Side-chain changes in a minibinder directed at a four-helix bundle copper-binding protein

The starting design was a 76-residue minibinder modelled with two of its helices lying against a four-helix bundle copper-binding protein from Zetaproteobacteria. All structures and effects described here were computed, and none was confirmed by experiment.

Target sequence: MQENISEERRKMLIGAGALGATALAASTLGTTAAMAEGMAGHHHHAAGGKHQELAKSLHHCVATAEACIDHCLDSFKSGDTTLADCAISVQETMAFCTAHAKLASYNSKYLKAMIDLGIQVCGDCEKECRKHEKHASCKACADACATCIKACKAYTV

Starting design: MSPEDREVLQIILDFLERRLRRGEPSPKVIRAAFRLARLIIDDNDDDDDLDDDDRRFIRRARRRLRRLRRLYRRRQ

Here is the predicted structure of the unmutated complex.
Amino acid sequence: MQENISEERRKMLIGAGALGATALAASTLGTTAAMAEGMAGHHHHAAGGKHQELAKSLHHCVATAEACIDHCLDSFKSGDTTLADCAISVQETMAFCTAHAKLASYNSKYLKAMIDLGIQVCGDCEKECRKHEKHASCKACADACATCIKACKAYTV
Amino acid sequence: MSPEDREVLQIILDFLERRLRRGEPSPKVIRAAFRLARLIIDDNDDDDDLDDDDRRFIRRARRRLRRLRRLYRRRQ
């Protein structure tokens, strides 16, 4: 019970800090929003933003795809081919995400045309990987694909 | 021609071929892939400083894209 009282006092101090942090968060949120608007206006999207965030998500997709392929290959070495369709889909997706990440990193003039393809490729890969979610690497790849889809959609708005 | 453009173009052409041979093309996605491949080919073909290897690559890519377009028309 004394530890619970200590925890409640910390939570009350965090809550008092959260009321101050709400005022600070409102100030921080207002400052962040004002800075984001001001930075967006001052930067004119020349310095990055959306295309760099897209590149980060695509690099993560490549990393999880590599781990998923390694897992699929280990399964094949033991004679289990139930991941064959997953491996095919993930290999296609890894190649696409690699190319897409390069376009995003350079803010290439081709990036906008690649967006619809990126959504479709990552969507198909997510669906396939989700069939095998009991494997941690397949789940991680599916989650990375979902994040890339969100990043692609955010880029076009 | 940059190595990145060559790699991206190869990936798009391979994607088109795989999806068209599977017989399940989404017309919107397929048209977008054709448009992107054509854009990369045409932009690089306009480069006056292409070497012979790049010219040969662009010629092969354009020929492949035409073949894939015929495959698409047959499946419609």

Along the binder's first helix, Val8, Ile11, Ile12 and Phe15 covered a largely nonpolar target surface that included Ala95, Phe96, Leu103 and Met114. Glu7 formed a salt bridge with target Lys102, and Arg19 with target Glu92 and Asp124. On the second helix, Val29 met target Gln120, Leu36 met target Met114, and Leu39, Ile40 and Asp43 gathered around target Tyr110. Each trial was made from, and compared with, the best design up to that point, called the parent sequence. Residues below belong to the binder unless assigned to the target.

In trial 1, Val8Phe and Arg19His were disfavored by the calculation. Valine had touched target Ala99 and Leu103, whereas phenylalanine kept only Leu103. Histidine, shorter than arginine and mostly uncharged, lost the salt bridges to target Glu92 and Asp124. Either change could have been responsible.

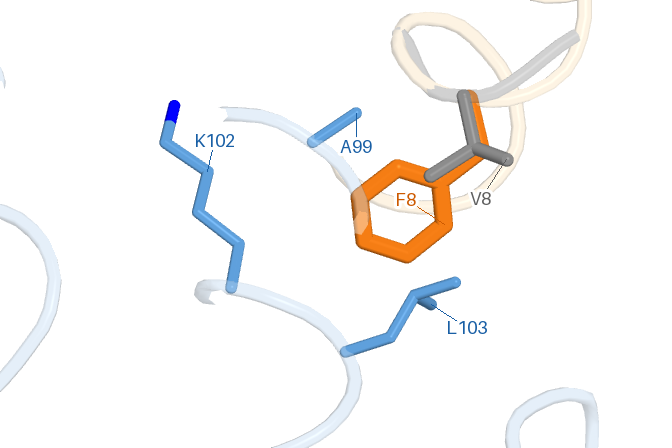
Val8Phe near target Ala99, Lys102 and Leu103, with the old binder laid onto the new pose (old side chain gray, new one orange, target residues blue). Dashes in these pictures mark polar contacts in a single prediction; the discussion ignores those that don't recur across predictions.

Trial 2 combined Arg18Ala with Val29Ile and was predicted to be neutral. Position 18 only grazed target Glu92 with either side chain. Isoleucine extended the contact at position 29 from target Gln120 to Val121 and Asp124, without evident gain, and the parent sequence was kept.

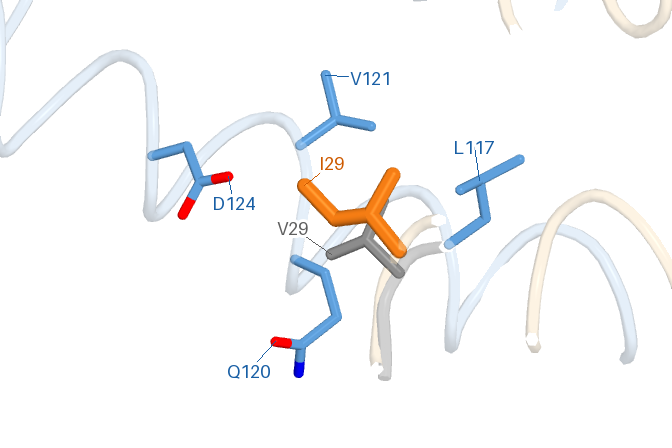
Val29Ile beside target Leu117, Gln120, Val121 and Asp124, with the old binder superposed on the new pose.

With Asp5Met and Ile11Gly, the design in trial 3 was predicted to bind more weakly. Methionine stayed on target Tyr110 and added Leu103, but glycine left target Ala95 uncovered, and Ile12 came away from target Phe96. Glycine removes packing surface and tends to destabilize helices, making it the likelier cause.

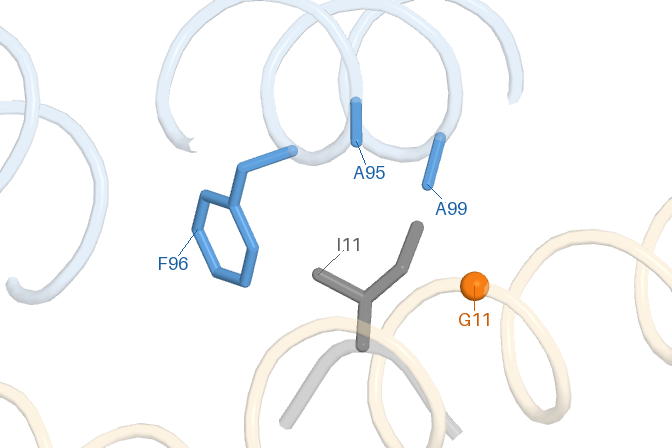
Ile11Gly opposite target Ala95, Phe96 and Ala99.

Phe15Trp, Arg18Asn and Lys28Tyr, in trial 4, were predicted to be deleterious. Tryptophan exchanged target Leu117 for Phe96, asparagine remained marginal to the interface, and tyrosine made a new hydrogen bond to target Asp116. The binder also shifted, possibly to accommodate the larger ring at position 15.

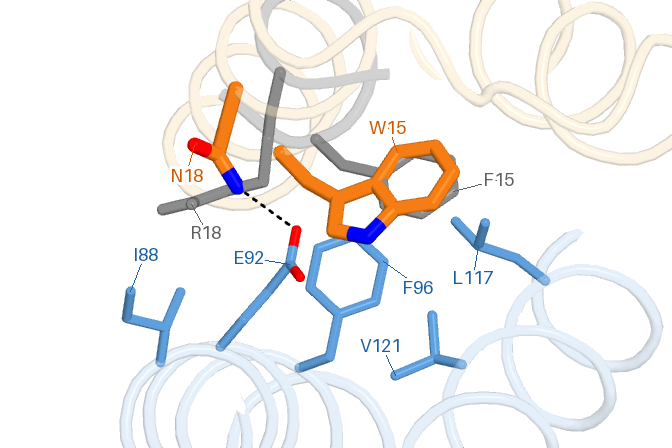
Phe15Trp and Arg18Asn with target Ile88, Glu92, Phe96, Leu117 and Val121.

Trial 5 introduced Glu7Asp, Phe15Ile and Lys28Glu, which together were favored by the calculation. The shorter aspartate gave up the salt bridge to target Lys102. Isoleucine rested on target Glu92 and Phe96, releasing Leu117 and Val121, while Glu28 reached target Gln120. Elsewhere, Val8 traded target Ala99 for Met114, Val29 gained target Val121, and Ser26 hydrogen-bonded to target Asp124. A smaller residue at position 15 may have let the helices settle more closely, although no change was tested alone. This design became the parent sequence.

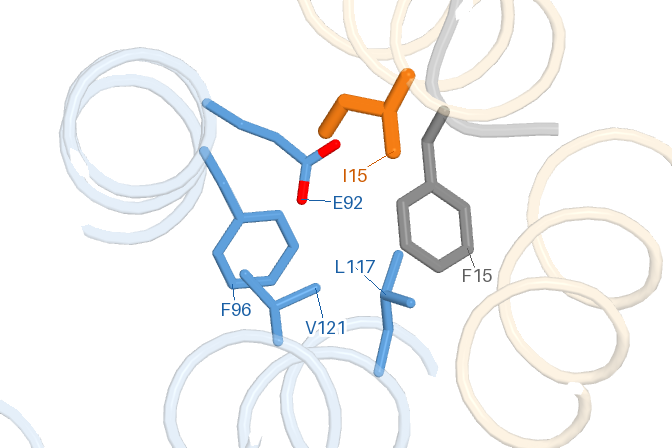
Phe15Ile among target Glu92, Phe96, Leu117 and Val121.

In trial 6, Leu36Thr with Ile40Thr was predicted to bind far more weakly. Thr36 retained target Ala113 and Met114 but no longer reached Tyr110, which Thr40 scarcely touched. The small, polar threonines probably covered this aromatic ring less well than the aliphatic pair had.

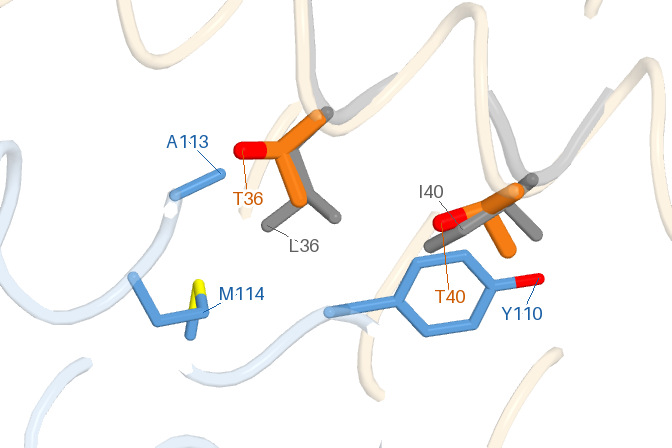
Leu36Thr and Ile40Thr near target Tyr110, Ala113 and Met114, with the old binder laid onto the new pose.

Arg19Glu and Glu28Leu were strongly disfavored by the calculation in trial 7. Leucine preserved the contact with target Gln120, but Glu19 placed a negative charge beside target Glu92 and Asp124, where arginine had formed salt bridges. Repulsion in place of attraction was the most plausible explanation.

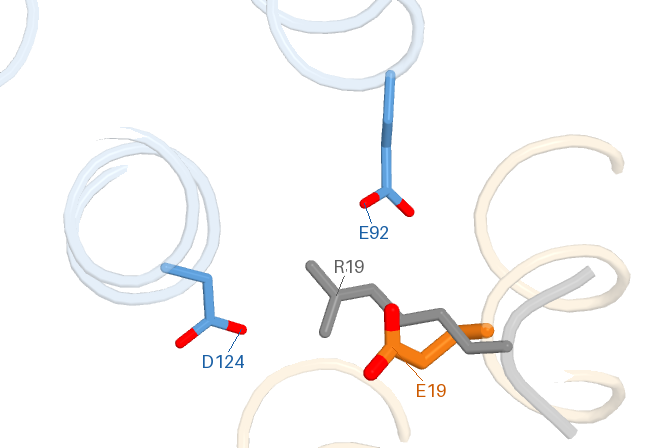
Arg19Glu next to target Glu92 and Asp124.

For trial 8, the changes Asp5Thr, Ile12Leu and Leu39Met were predicted to be neutral. Positions 5 and 39 both stayed on target Tyr110, although threonine lost the aspartate's hydrogen bond to target Tyr106. Leu12 left target Phe96 and Met114 as the binder shifted, and Glu4 picked up target Lys102. The contacts did not make clear why the losses cost so little, and the parent sequence was retained.

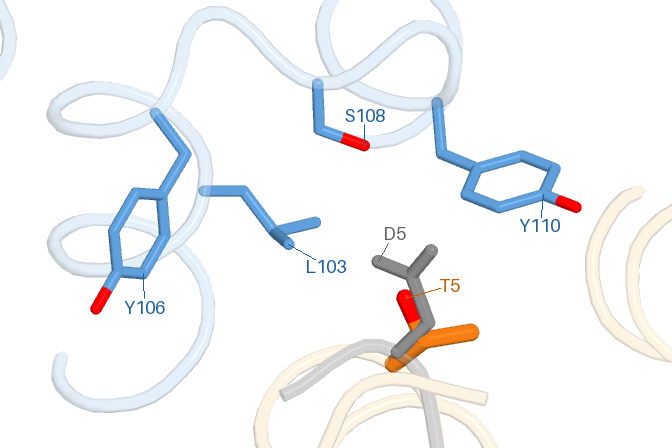
Asp5Thr with target Leu103, Tyr106, Ser108 and Tyr110.

Trial 9 paired Asp7Leu with Arg19Gln and was predicted to be deleterious. Position 7 went from a glancing contact with target Lys102 to no consistent contact. Uncharged glutamine could not sustain the salt bridges of Arg19, and Ser26 lost its hydrogen bond. Arg22 paired with target Asp124 instead, but apparently did not compensate.

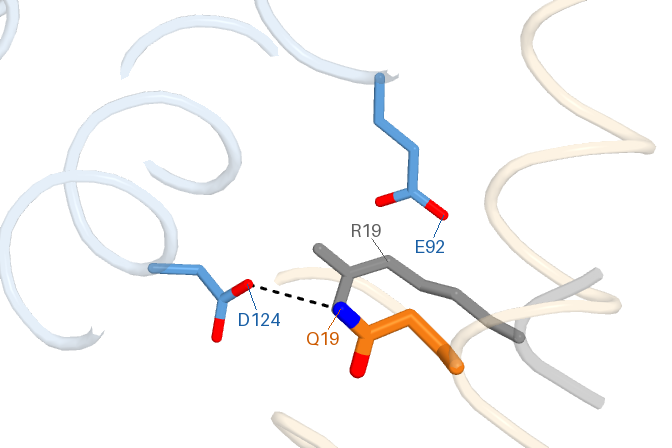
Arg19Gln facing target Glu92 and Asp124.

Arg19Tyr and Arg22Tyr gave a design in trial 10 that was predicted to bind much more weakly. Tyr19 lay against target Glu92 without the former ion pairs, Tyr22 lost a salt bridge to target Asp85 and most of its contact with Ile88, and the binder moved. Aromatic rings seemed poor substitutes for positive charge along this acidic stretch.

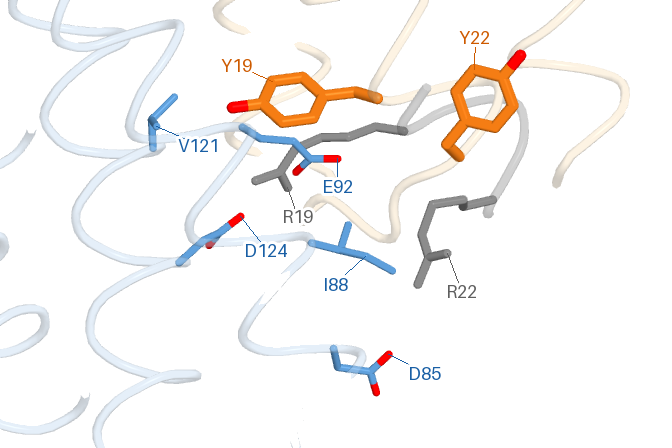
Arg19Tyr and Arg22Tyr with target Asp85, Ile88, Glu92, Val121 and Asp124.

In trial 11, Arg19Lys with Ala32Glu was predicted to be neutral. Lysine maintained the salt bridges to target Glu92 and Asp124, suggesting that a long, positive side chain mattered more than arginine itself. Glu32 still touched target Leu117, and its proximity to the like-charged target Asp116 brought no net penalty. The parent sequence stayed unchanged.

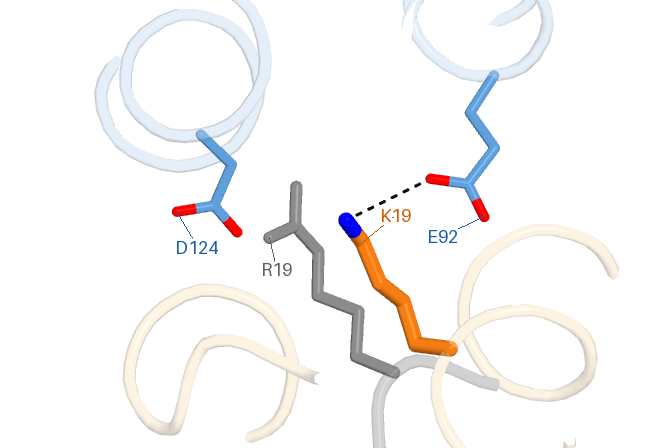
Arg19Lys alongside target Glu92 and Asp124.

Trial 12, comprising Arg19Glu, Leu36Met and Ile40Trp, was predicted to be highly deleterious. The complex could not be modelled reliably, so new contacts could not be assigned. Charge reversal at position 19 may have sufficed, but the other changes could also have disturbed packing around target Tyr110.

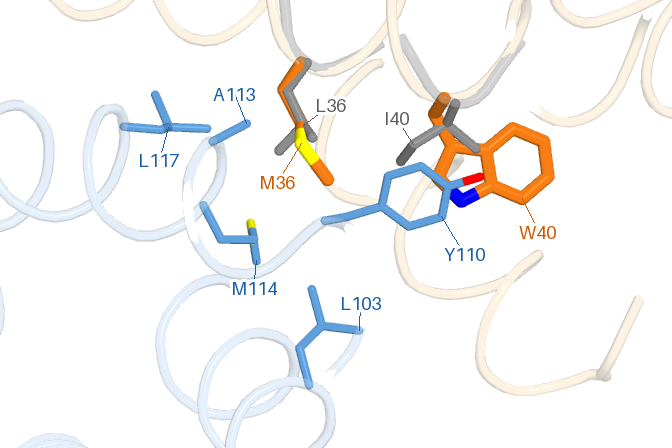
Leu36Met and Ile40Trp near target Leu103, Tyr110, Ala113, Met114 and Leu117, with the variant laid onto the earlier design's pose.

The calculation strongly disfavored Val29Asn, Ile40Tyr and Asp43Leu in trial 13. Again the binder's placement was uncertain. Asparagine made polar a position that had faced target Val121, and tyrosine added bulk beside target Tyr110. Leucine could not reproduce the salt bridge of Asp43 to target Lys109 or its hydrogen bond to Tyr110.

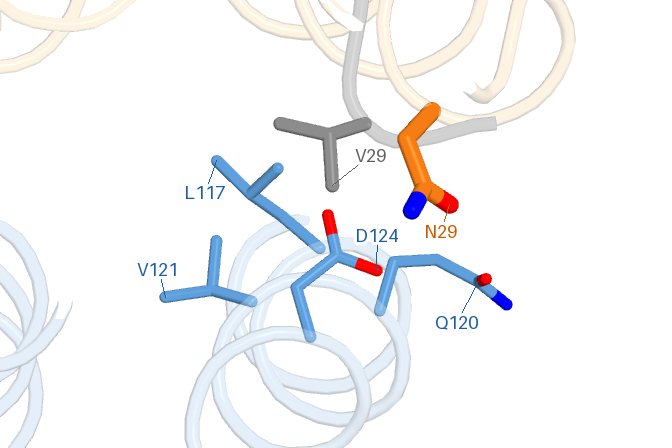
Val29Asn near target Leu117, Gln120, Val121 and Asp124, with the variant superposed on the earlier design's pose.

With Ile11Phe, Ser26His and Ile40Trp, the design in trial 14 was predicted to bind far more weakly. No dependable binding arrangement emerged. Ring-bearing side chains had replaced smaller ones that contacted target Ala95, Asp124 and Tyr110, respectively, so crowding was a possible cause.

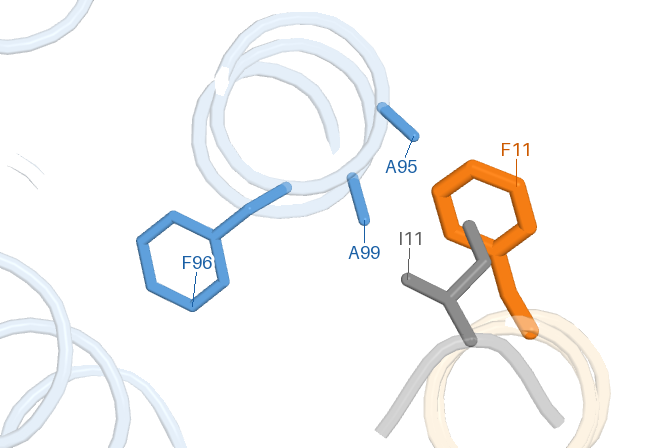
Ile11Phe with target Ala95, Phe96 and Ala99.

Arg19Ala and Glu28Val, in trial 15, were predicted to be strongly deleterious. Alanine abolished the salt bridges at position 19, while valine spread from target Gln120 onto Val121 and Asp124. The binder slid, carrying Ile11 from target Ala95 toward Ala99 and Lys102. This suggested that Arg19 had helped hold the first helix in register.

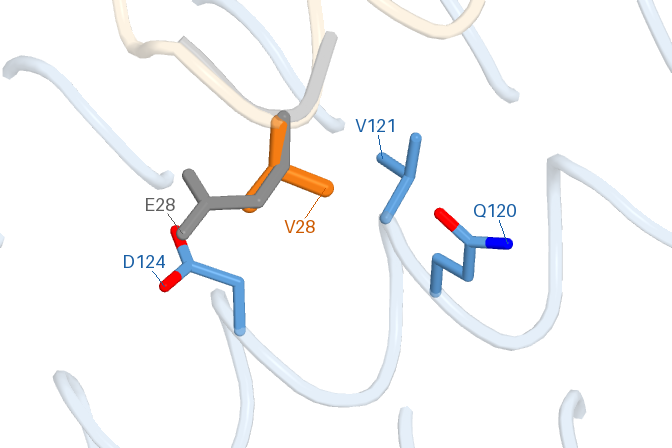
Glu28Val beside target Gln120, Val121 and Asp124, with the old binder laid onto the new pose.

Trial 16 combined Val29Leu with Leu36Asn, and the design was predicted to bind more tightly. Leu29 kept target Gln120 and Val121 and extended to Leu117, plausibly improving nonpolar packing. Asn36 left target Tyr110 but stayed on Met114 and hydrogen-bonded to target Asp116 and the backbone of Ala113. Ile12 lost target Phe96, while Asp5 gained a hydrogen bond to target Ser108. Both changes entered the parent sequence.

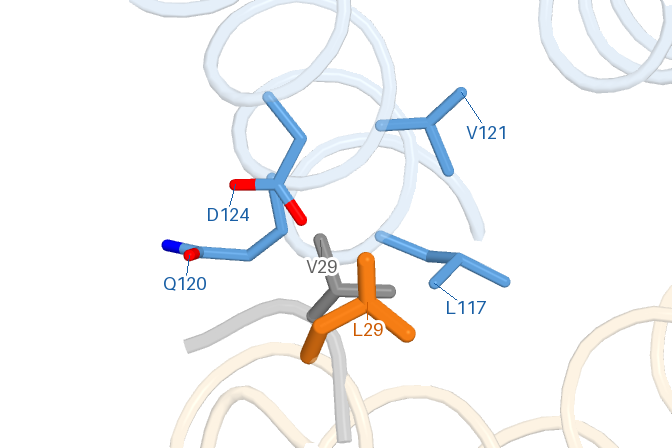
Val29Leu against target Leu117, Gln120, Val121 and Asp124.

In trial 17, Ile11Leu and Asn36Leu were predicted to be beneficial. Leu11 kept target Ala95 and released Phe96, which Ile12 regained. The restored Leu36 gave up the asparagine's hydrogen bonds and lay against target Ala113 and Met114. That the asparagine was dispensable hinted that Leu29 had supplied the previous gain, though neither was isolated. Both changes were kept.

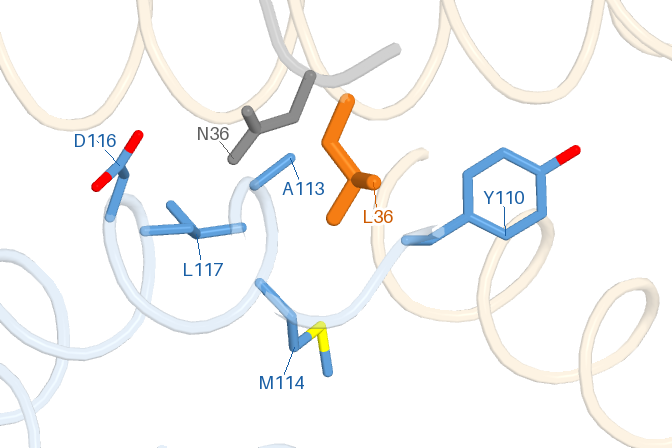
Asn36Leu among target Tyr110, Ala113, Met114, Asp116 and Leu117.

This design was the best overall, carrying Glu7Asp, Ile11Leu, Phe15Ile, Lys28Glu and Val29Leu. It was predicted to bind far more tightly than the starting design, and its interface was modelled with confidence.

Final design: MSPEDRDVLQLILDILERRLRRGEPSPELIRAAFRLARLIIDDNDDDDDLDDDDRRFIRRARRRLRRLRRLYRRRQ

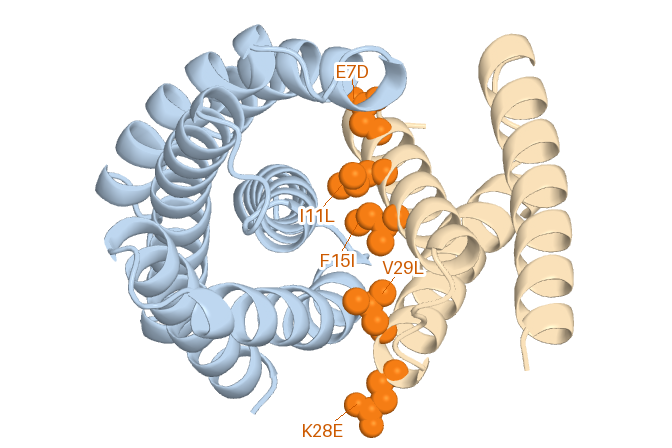
The final complex, with the target pale blue, the binder pale orange and side chains differing from the start as orange spheres.

Taken together, the predictions favored a medium-sized aliphatic core bordered by complementary charges. Val8, Leu11, Ile12 and Ile15 covered the target surface spanning Glu92, Ala95, Phe96, Leu103 and Met114. Leu29 covered target Leu117, Gln120 and Val121, and Leu36 sat on target Ala113 and Met114, where asparagine was also tolerated. Leu39 and Ile40 enclosed target Tyr110, with Asp43 hydrogen-bonding to it and pairing with target Lys109.

The clearest preference was for arginine or lysine at position 19, facing target Glu92 and Asp124, since every design lacking that charge was disfavored. The predictions also argued against large aromatics at positions 8, 11 and 40, tryptophan at 15, glycine at 11, and threonines at 36 and 40 together. Because changes were always made in groups, these preferences remained inferences.